The target is mannose-6-phosphate isomerase, a cupin superfamily protein from Actinomycetes.

Target sequence: MSMLSPGYGDTVVVRAAEAEKLGVPPNTMRLIADGDVTSHALGTHLISLGPGTDGAPPHHHDRSSELFFVVDGSVDLLCGEELVTAERHDVVIVPPRTPHAFGASAGRTAELLVVVAPGVERFPYFRGLFELATGTGSLEQVLEIGRRCDTFIADASGWQALRAASREERR

Starting nanobody, numbered sequentially along the chain: EVQLVESGGGLVQPGRSLTLSCAASGFTDYILSMGWYRQAPGKQRELVAAIVAGIMAYADSVKGRFTISRDNAKNSIYLQMNSLRPEDTALYYCAAANVKDVRRYWGQGTQVTVSS

The predicted pose of the binder on its target:
């Protein structure tokens, strides 16, 4: 049977040229499908990082796992208290309540497909970060939106030290 | 004690370049937002460029001429200013905020003067 009942949800197709884009080079996001579009089964977005640049700060989620698929390049990820370096086509899955952060590895770019499951809505938080960066939002509002989007900035002061150590190993 | 120290300002001719630096110290957690603001005489302080959680943004008046970057190992940000114009003359401030303190911290500023 090629057609399922509407009770299982409709197929979602998002064309790359039509996906909402946030940020400016070297770091951009494509907002593909938020949790509401998939009946909260998952959400997904694409992240592009310039050479050695940071992506998300240390944070955690209470309800969702987060999958990172490395489409191209090399990424350093904080997973709990450890740094993992992932290369093209590697997968890293971060369970709920696990602090994580990421950035392109030193001297390398990175392109990541990110999947959140179950799909708690996240795109209002990403838009809030952009508004804060352009001076049209406030830090307090962004942190409040983050809490509603199951996103909690974590104190992972060791992240920078782990990044520096990873850079030295590549020498 | 939280401290932001700017450097790299000076007097330059139009069309030339400058690089500003800002070193942050005394923060005990991740610095979510770092950026450059400027204030010209008789004007309000305005955003020049910022990095927030890896997202970069620029004021329209500097796009294509200025580039912000961040070195997390040194807790520092930089502003590469190319093709400088007399209207870029201002006191340039570094600003930062972390997640535990919604208050924005400011440096003392570094003067940039663009004149023939």

All structures and outcomes here come from comparing computer predictions, and none has been measured.

What does R104E do to the nanobody's CDR3? It is expected to make no real difference, so the starting design stays. R104 only grazes target L132, and the glutamate finds no lasting partner, which may explain why reversing the charge matters so little.

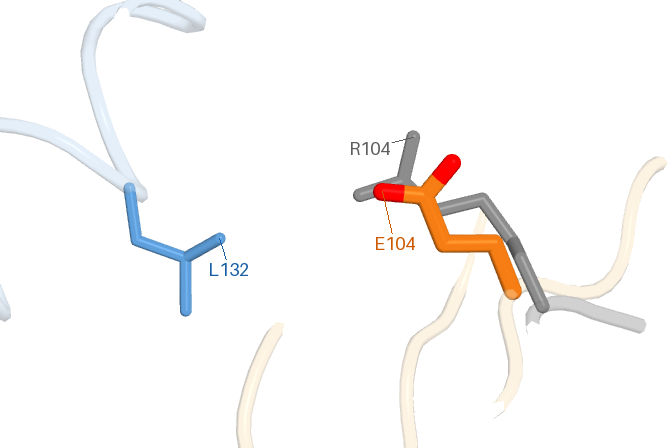
R104E beside target L132, with the old side chain in gray, the new one in orange and the target in blue. The close-ups each come from a single predicted structure, whose polar contacts are dashed; the text follows the consensus of the predictions, so the two can differ.

How does Y30R+A53F+G54Y fare? This mutant is expected to be a much weaker binder. In CDR1, R30 keeps the tyrosine's contact with target P57 and adds P58. In CDR2, F53 lies against target P57 and L129, as alanine does, while Y54 gives up a backbone hydrogen bond to target N27 and meets M29, I47, L49, G55 and A56. Two adjacent rings may be too bulky, but no single change can be blamed.

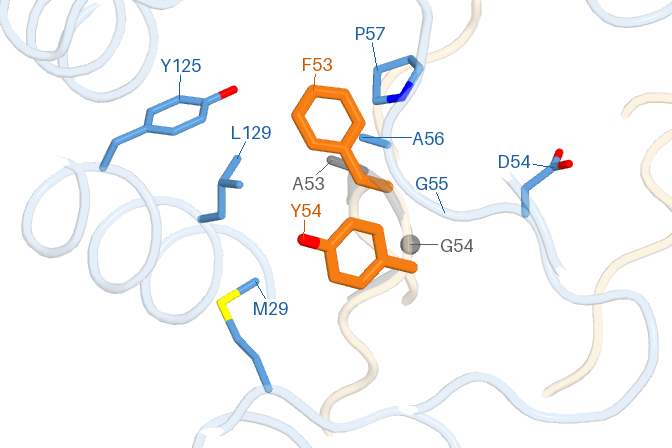
G54Y and A53F with target M29, G55, A56, P57 and L129.

What about A53L alone? It is expected to hurt badly. Leucine touches the same target residues as alanine, P57 and L129, but the surrounding loop loses ground: binder G54 loses its hydrogen bond to target N27, and binder A50 and A57 part from target A133 and T134, respectively. The larger side chain probably pushes CDR2 out of place.

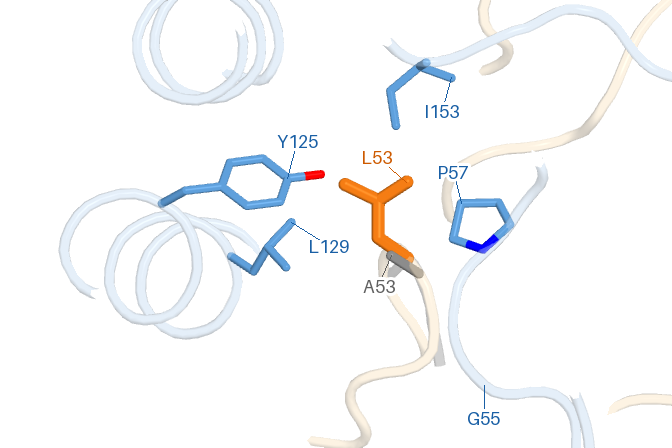
A53L with target G55, P57, Y125 and L129.

Does Y30Q+M56P alter the picture? Much weaker binding is expected. In the starting design, Y30 rests on target P57 and M56 on target P26. The mutant cannot be placed reliably on the target, so its contacts are unknown. Proline restricts the backbone and could distort CDR2, though the glutamine may also contribute.

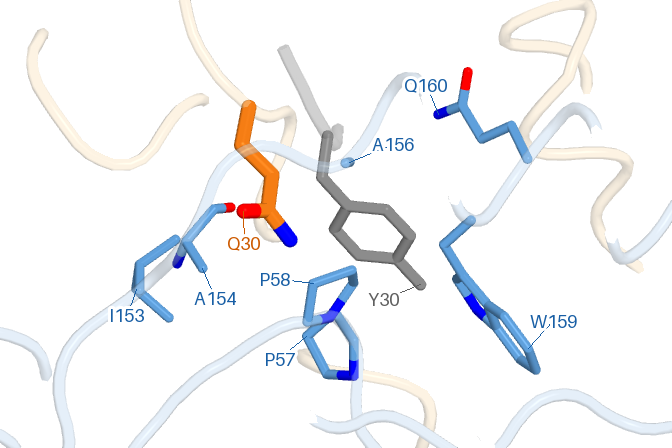
Y30Q with target P57, P58, I153 and A154.

What comes of V52I+A53M+A57T, all in CDR2? Together they are expected to hurt a great deal. I52 adds target L129 to valine's partners, L132 and A133, and M53 adds target A56. However, T57 only brushes target F130 and T134, whereas alanine sits against A133 and T134, and binder I55 loses target L129. Despite a new backbone hydrogen bond between binder M56 and target V24, the enlarged loop seems to fit less well.

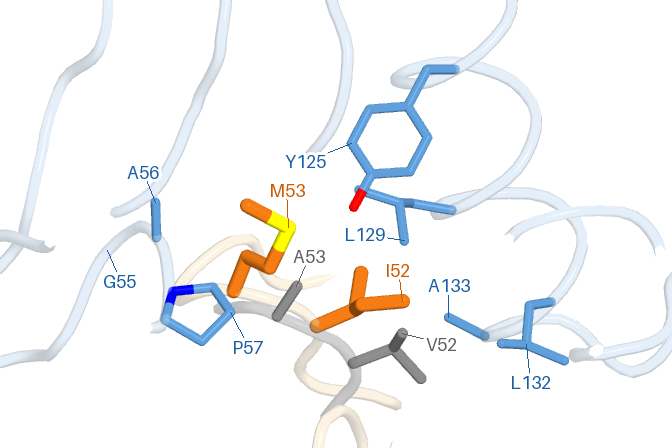
A53M and V52I with target A56, P57, L129, L132 and A133.

And T28Y+V52W? The mutant is expected to be a far weaker binder, and its position on the target is uncertain. T28 starts with only a glancing contact to target D155, while V52 nestles against the target helix at L132 and A133. Lack of room for tryptophan is a plausible cause, although the changes are not separated.

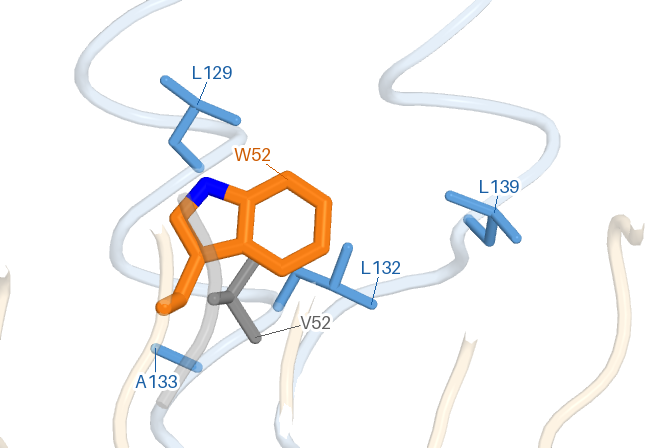
V52W with target L129, L132, A133 and L139.

Where does D29N+G54D lead? It is expected to hurt severely. N29 forms a hydrogen bond to target D155, which the original aspartate scarcely reaches. The new aspartate at binder position 54 touches target G55, but the backbone hydrogen bond to target N27 disappears. A negative charge may be unwelcome near the target's own D54 and its nonpolar M29.

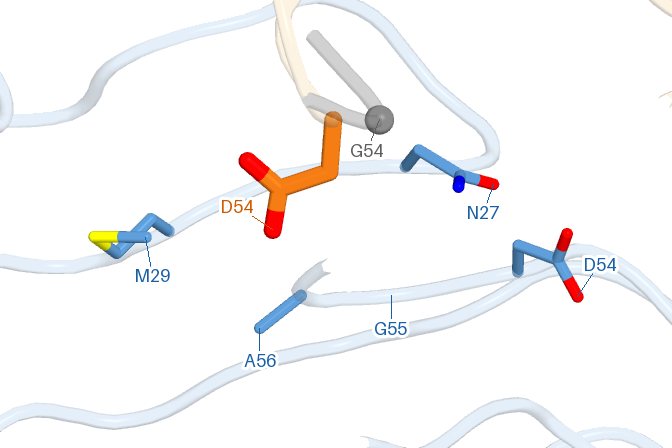
G54D with target N27, M29, D54 and G55.

What is the effect of I55L+M56I? Binding is expected to stay about the same, and the pair is not kept. L55 preserves isoleucine's contacts with target L129 and F130, while position 56 moves from target P26 to V24. This stretch of CDR2 appears to tolerate swaps between hydrophobic side chains of similar size.

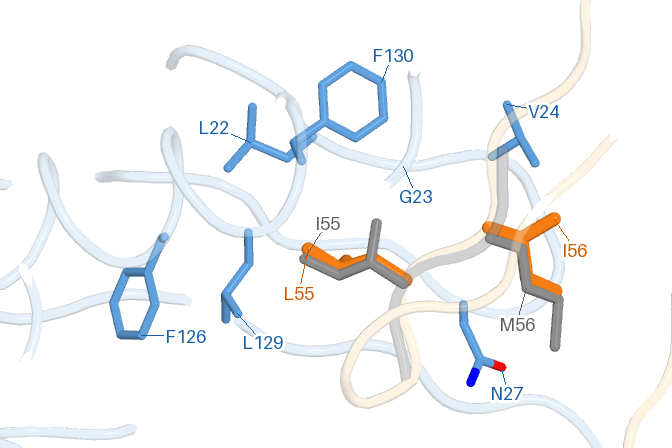
I55L and M56I with target V24, L129 and F130.

How does L32D+V99T compare with the starting design? It is expected to bind much more weakly, and no dependable arrangement of the complex emerges. Beforehand, L32 leans on target L139, and V99 on target L143 and I153. Both changes bring polarity to a hydrophobic surface. Burying a charged aspartate is generally costlier than burying a threonine, which makes L32D the likelier cause.

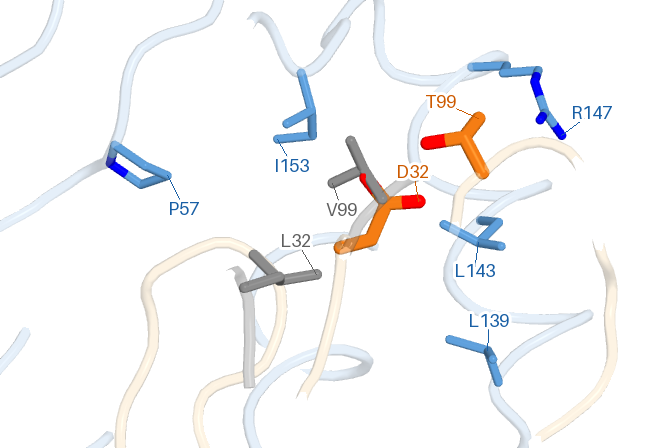
V99T and L32D with target L139, L143 and I153.

What happens with I55L+V99T? This pair is expected to help, and it becomes the best design so far. L55 keeps target F130 and trades L129 for M29. T99, close to valine in shape, retains target L143 and I153. In the framework, binder N72 shifts its packing from target Q160 to D54. These modest differences do not clearly explain the gain, and neither change earns the credit alone.

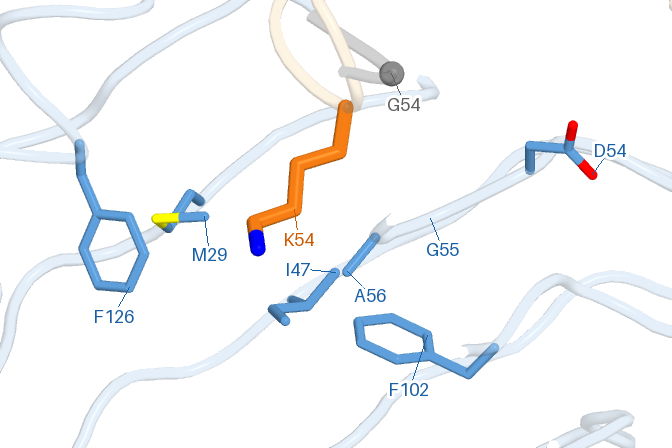
G54K with target M29, I47, D54 and G55.



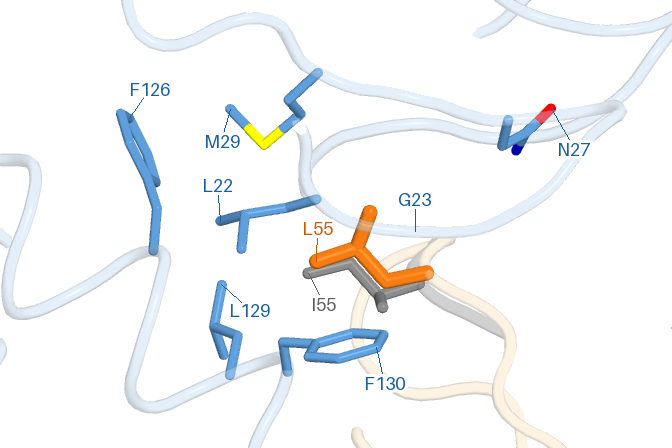
I55L with target L22, M29, L129 and F130.

For comparison, what does D29N+G54K, a mutant of the starting design that precedes I55L+V99T, do? It is expected to be a far weaker binder than the start and is not kept. With no trustworthy placement on the target, the fate of binder D29's light touch on target D155 and of binder G54's hydrogen bond to target N27 is unknown. Position 54 may dislike either charge, though D29N accompanies both the lysine and the aspartate.

With I55L+V99T carried forward, what does V52T+M56I+T99V do? It is expected to hurt. T52 keeps valine's contacts with target L129, L132 and A133 and adds a hydrogen bond to the A133 backbone. I56 leaves target P26 for V24 and N27, forming a backbone hydrogen bond with V24. Meanwhile, the restored V99 loses target L143, and binder L55 exchanges target M29 for L22. The added hydrogen bonds apparently do not make up for the altered packing.

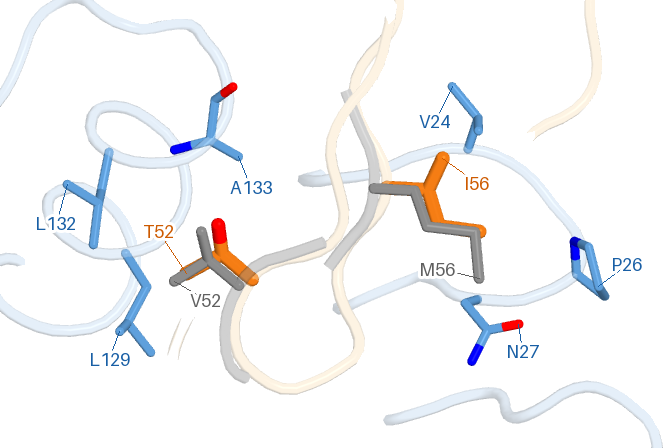
V52T and M56I with target V24, P26, N27, L132 and A133.

Does V52A matter on its own? The mutant is expected to be a weaker binder and is set aside. Alanine holds on to target A133 but loses L129 and L132, and binder A57 comes away from target A133 and T134. CDR1 picks up contacts, yet in this design they seem not to replace valine's coverage of the helix.

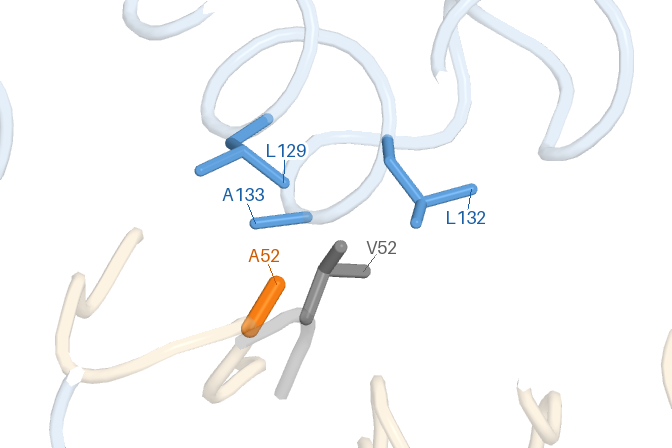
V52A with target L129, L132 and A133.

What about Y30T in CDR1? A stronger binder is expected, and this becomes the best design so far. Threonine keeps tyrosine's contact with target P57, adds I153 and forms a hydrogen bond to the backbone of A154. Binder L32 also gains target L129, and binder N72 regains target Q160. The shorter side chain probably lets CDR1 settle closer, with its hydroxyl within reach of the target backbone.

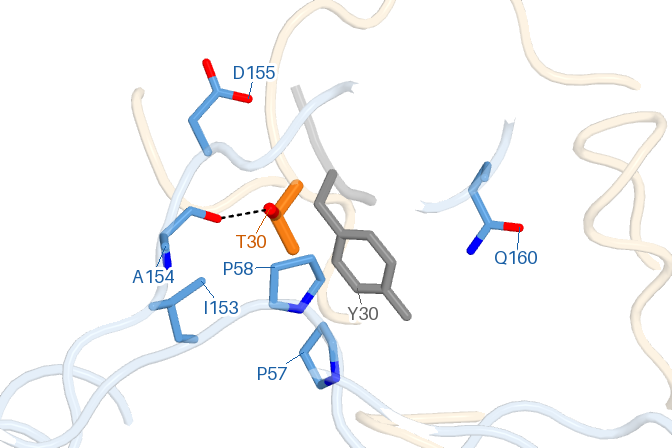
Y30T with target P57, I153 and A154.

How does S33F+V52A+N98V perform on that background? It is expected neither to help nor to hurt, so it is not adopted. S33 has no stable partner, whereas F33 lies against target L132. A52 keeps target L132 and A133 but loses L129, and position 98 only skims target L139 with either side chain. Since V52A alone is expected to hurt the earlier design, the ring may be compensating for the smaller residue.

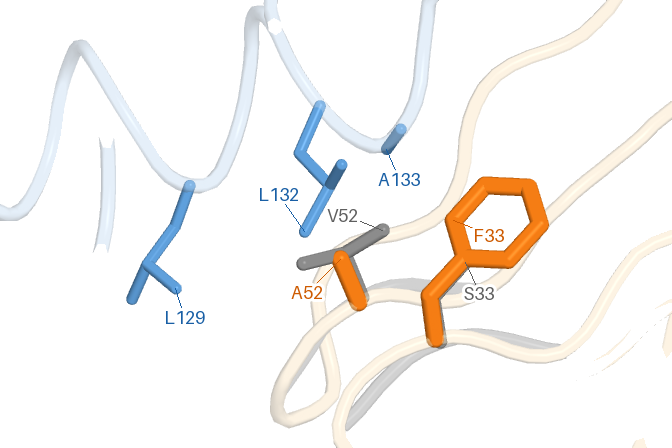
V52A and S33F with target L129, L132 and A133.

What does G54D do by itself? It is expected to hurt greatly. This time the backbone hydrogen bond to target N27 survives, and the aspartate again touches target G55, so loss of that bond cannot be the whole explanation. Among other shifts, binder T30 loses target P57 and binder A57 loses target F130. A carboxylate is probably ill suited to a site lined by target M29, I47 and L49 and bordered by the acidic target D54.

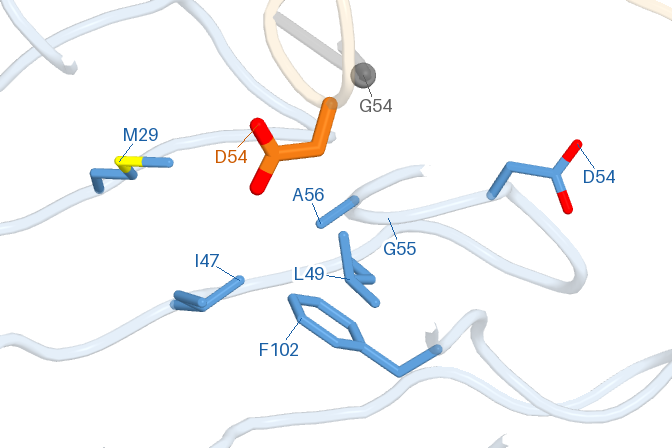
G54D with target M29, I47, L49, D54 and G55.

And S33F+V52A+G54M? This mutant is expected to be a stronger binder and takes over as the best design so far. M54 keeps glycine's backbone hydrogen bond to target N27 and adds packing against N27, M29, I47, L49 and G55. F33 gains target L132, A52 retains all of valine's partners, and binder L55 gains target L22. The neutral result for S33F+V52A+N98V points toward methionine as the source of the gain, without strictly isolating it. Its flexible, uncharged chain seems well matched to this largely hydrophobic patch.

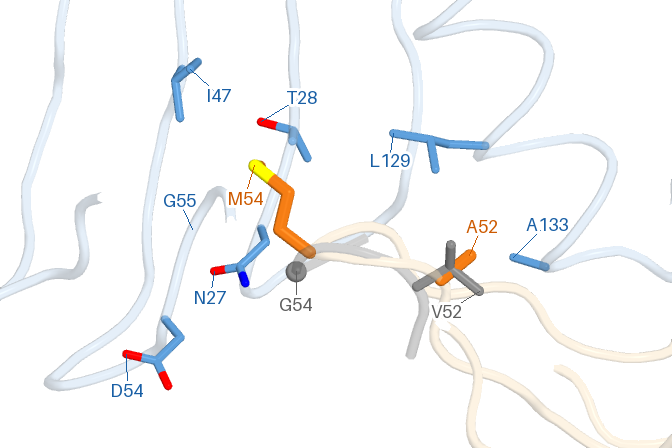
G54M and V52A with target N27, I47, G55, L129 and A133.

What follows from A52G+Y58F? Binding is expected to be much weaker, and the pair is dropped. F58 rests on target V24 just as tyrosine does, but G52 loses alanine's hold on target L129, L132 and A133. Binder T30 also loses target I153, and binder L32 loses target L129 and L139. Removing the methyl group and loosening the backbone at position 52 is the likelier cause, although Y58F is not tested alone.

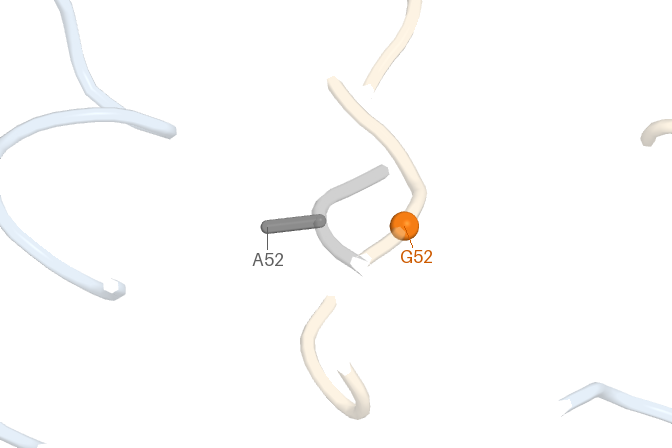
A52G, with the old binder laid onto the new pose and no target residue close enough to be drawn.

The best design overall carries Y30T+S33F+V52A+G54M+I55L+V99T and is expected to be a much stronger binder than the starting nanobody.

Final sequence: EVQLVESGGGLVQPGRSLTLSCAASGFTDTILFMGWYRQAPGKQRELVAAIAAMLMAYADSVKGRFTISRDNAKNSIYLQMNSLRPEDTALYYCAAANTKDVRRYWGQGTQVTVSS

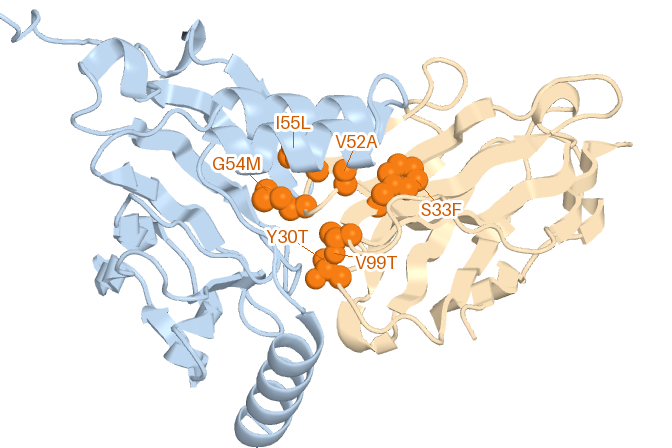
The whole final complex, with the target in pale blue, the binder in pale orange and the side chains that differ from the start as orange spheres.

The predictions favor a mostly hydrophobic interface built around CDR2. Small side chains at binder positions 50, 52, 53 and 57 lie against the target helix from L129 to T134. Alanine serves at each, although at 52 it fares well only in mutants that also place F33 on target L132. Position 54 does best with methionine, which reaches target M29, I47 and L49 while keeping the backbone hydrogen bond to N27. Medium-sized hydrophobic residues suit binder positions 55 and 56.

Around this core, the predictions favor threonine at binder position 30, hydrogen bonded to the target backbone at A154 and A156, and leucine at 32, against target L129, L139 and I153. A compact, branched residue such as threonine at 99 covers target L143 and I153. They disfavor enlarging binder residue 53 or placing aspartate at 54. With less certainty, because other changes come along, they also argue against glycine or tryptophan at 52, lysine at 54, aspartate at 32 and proline at 56.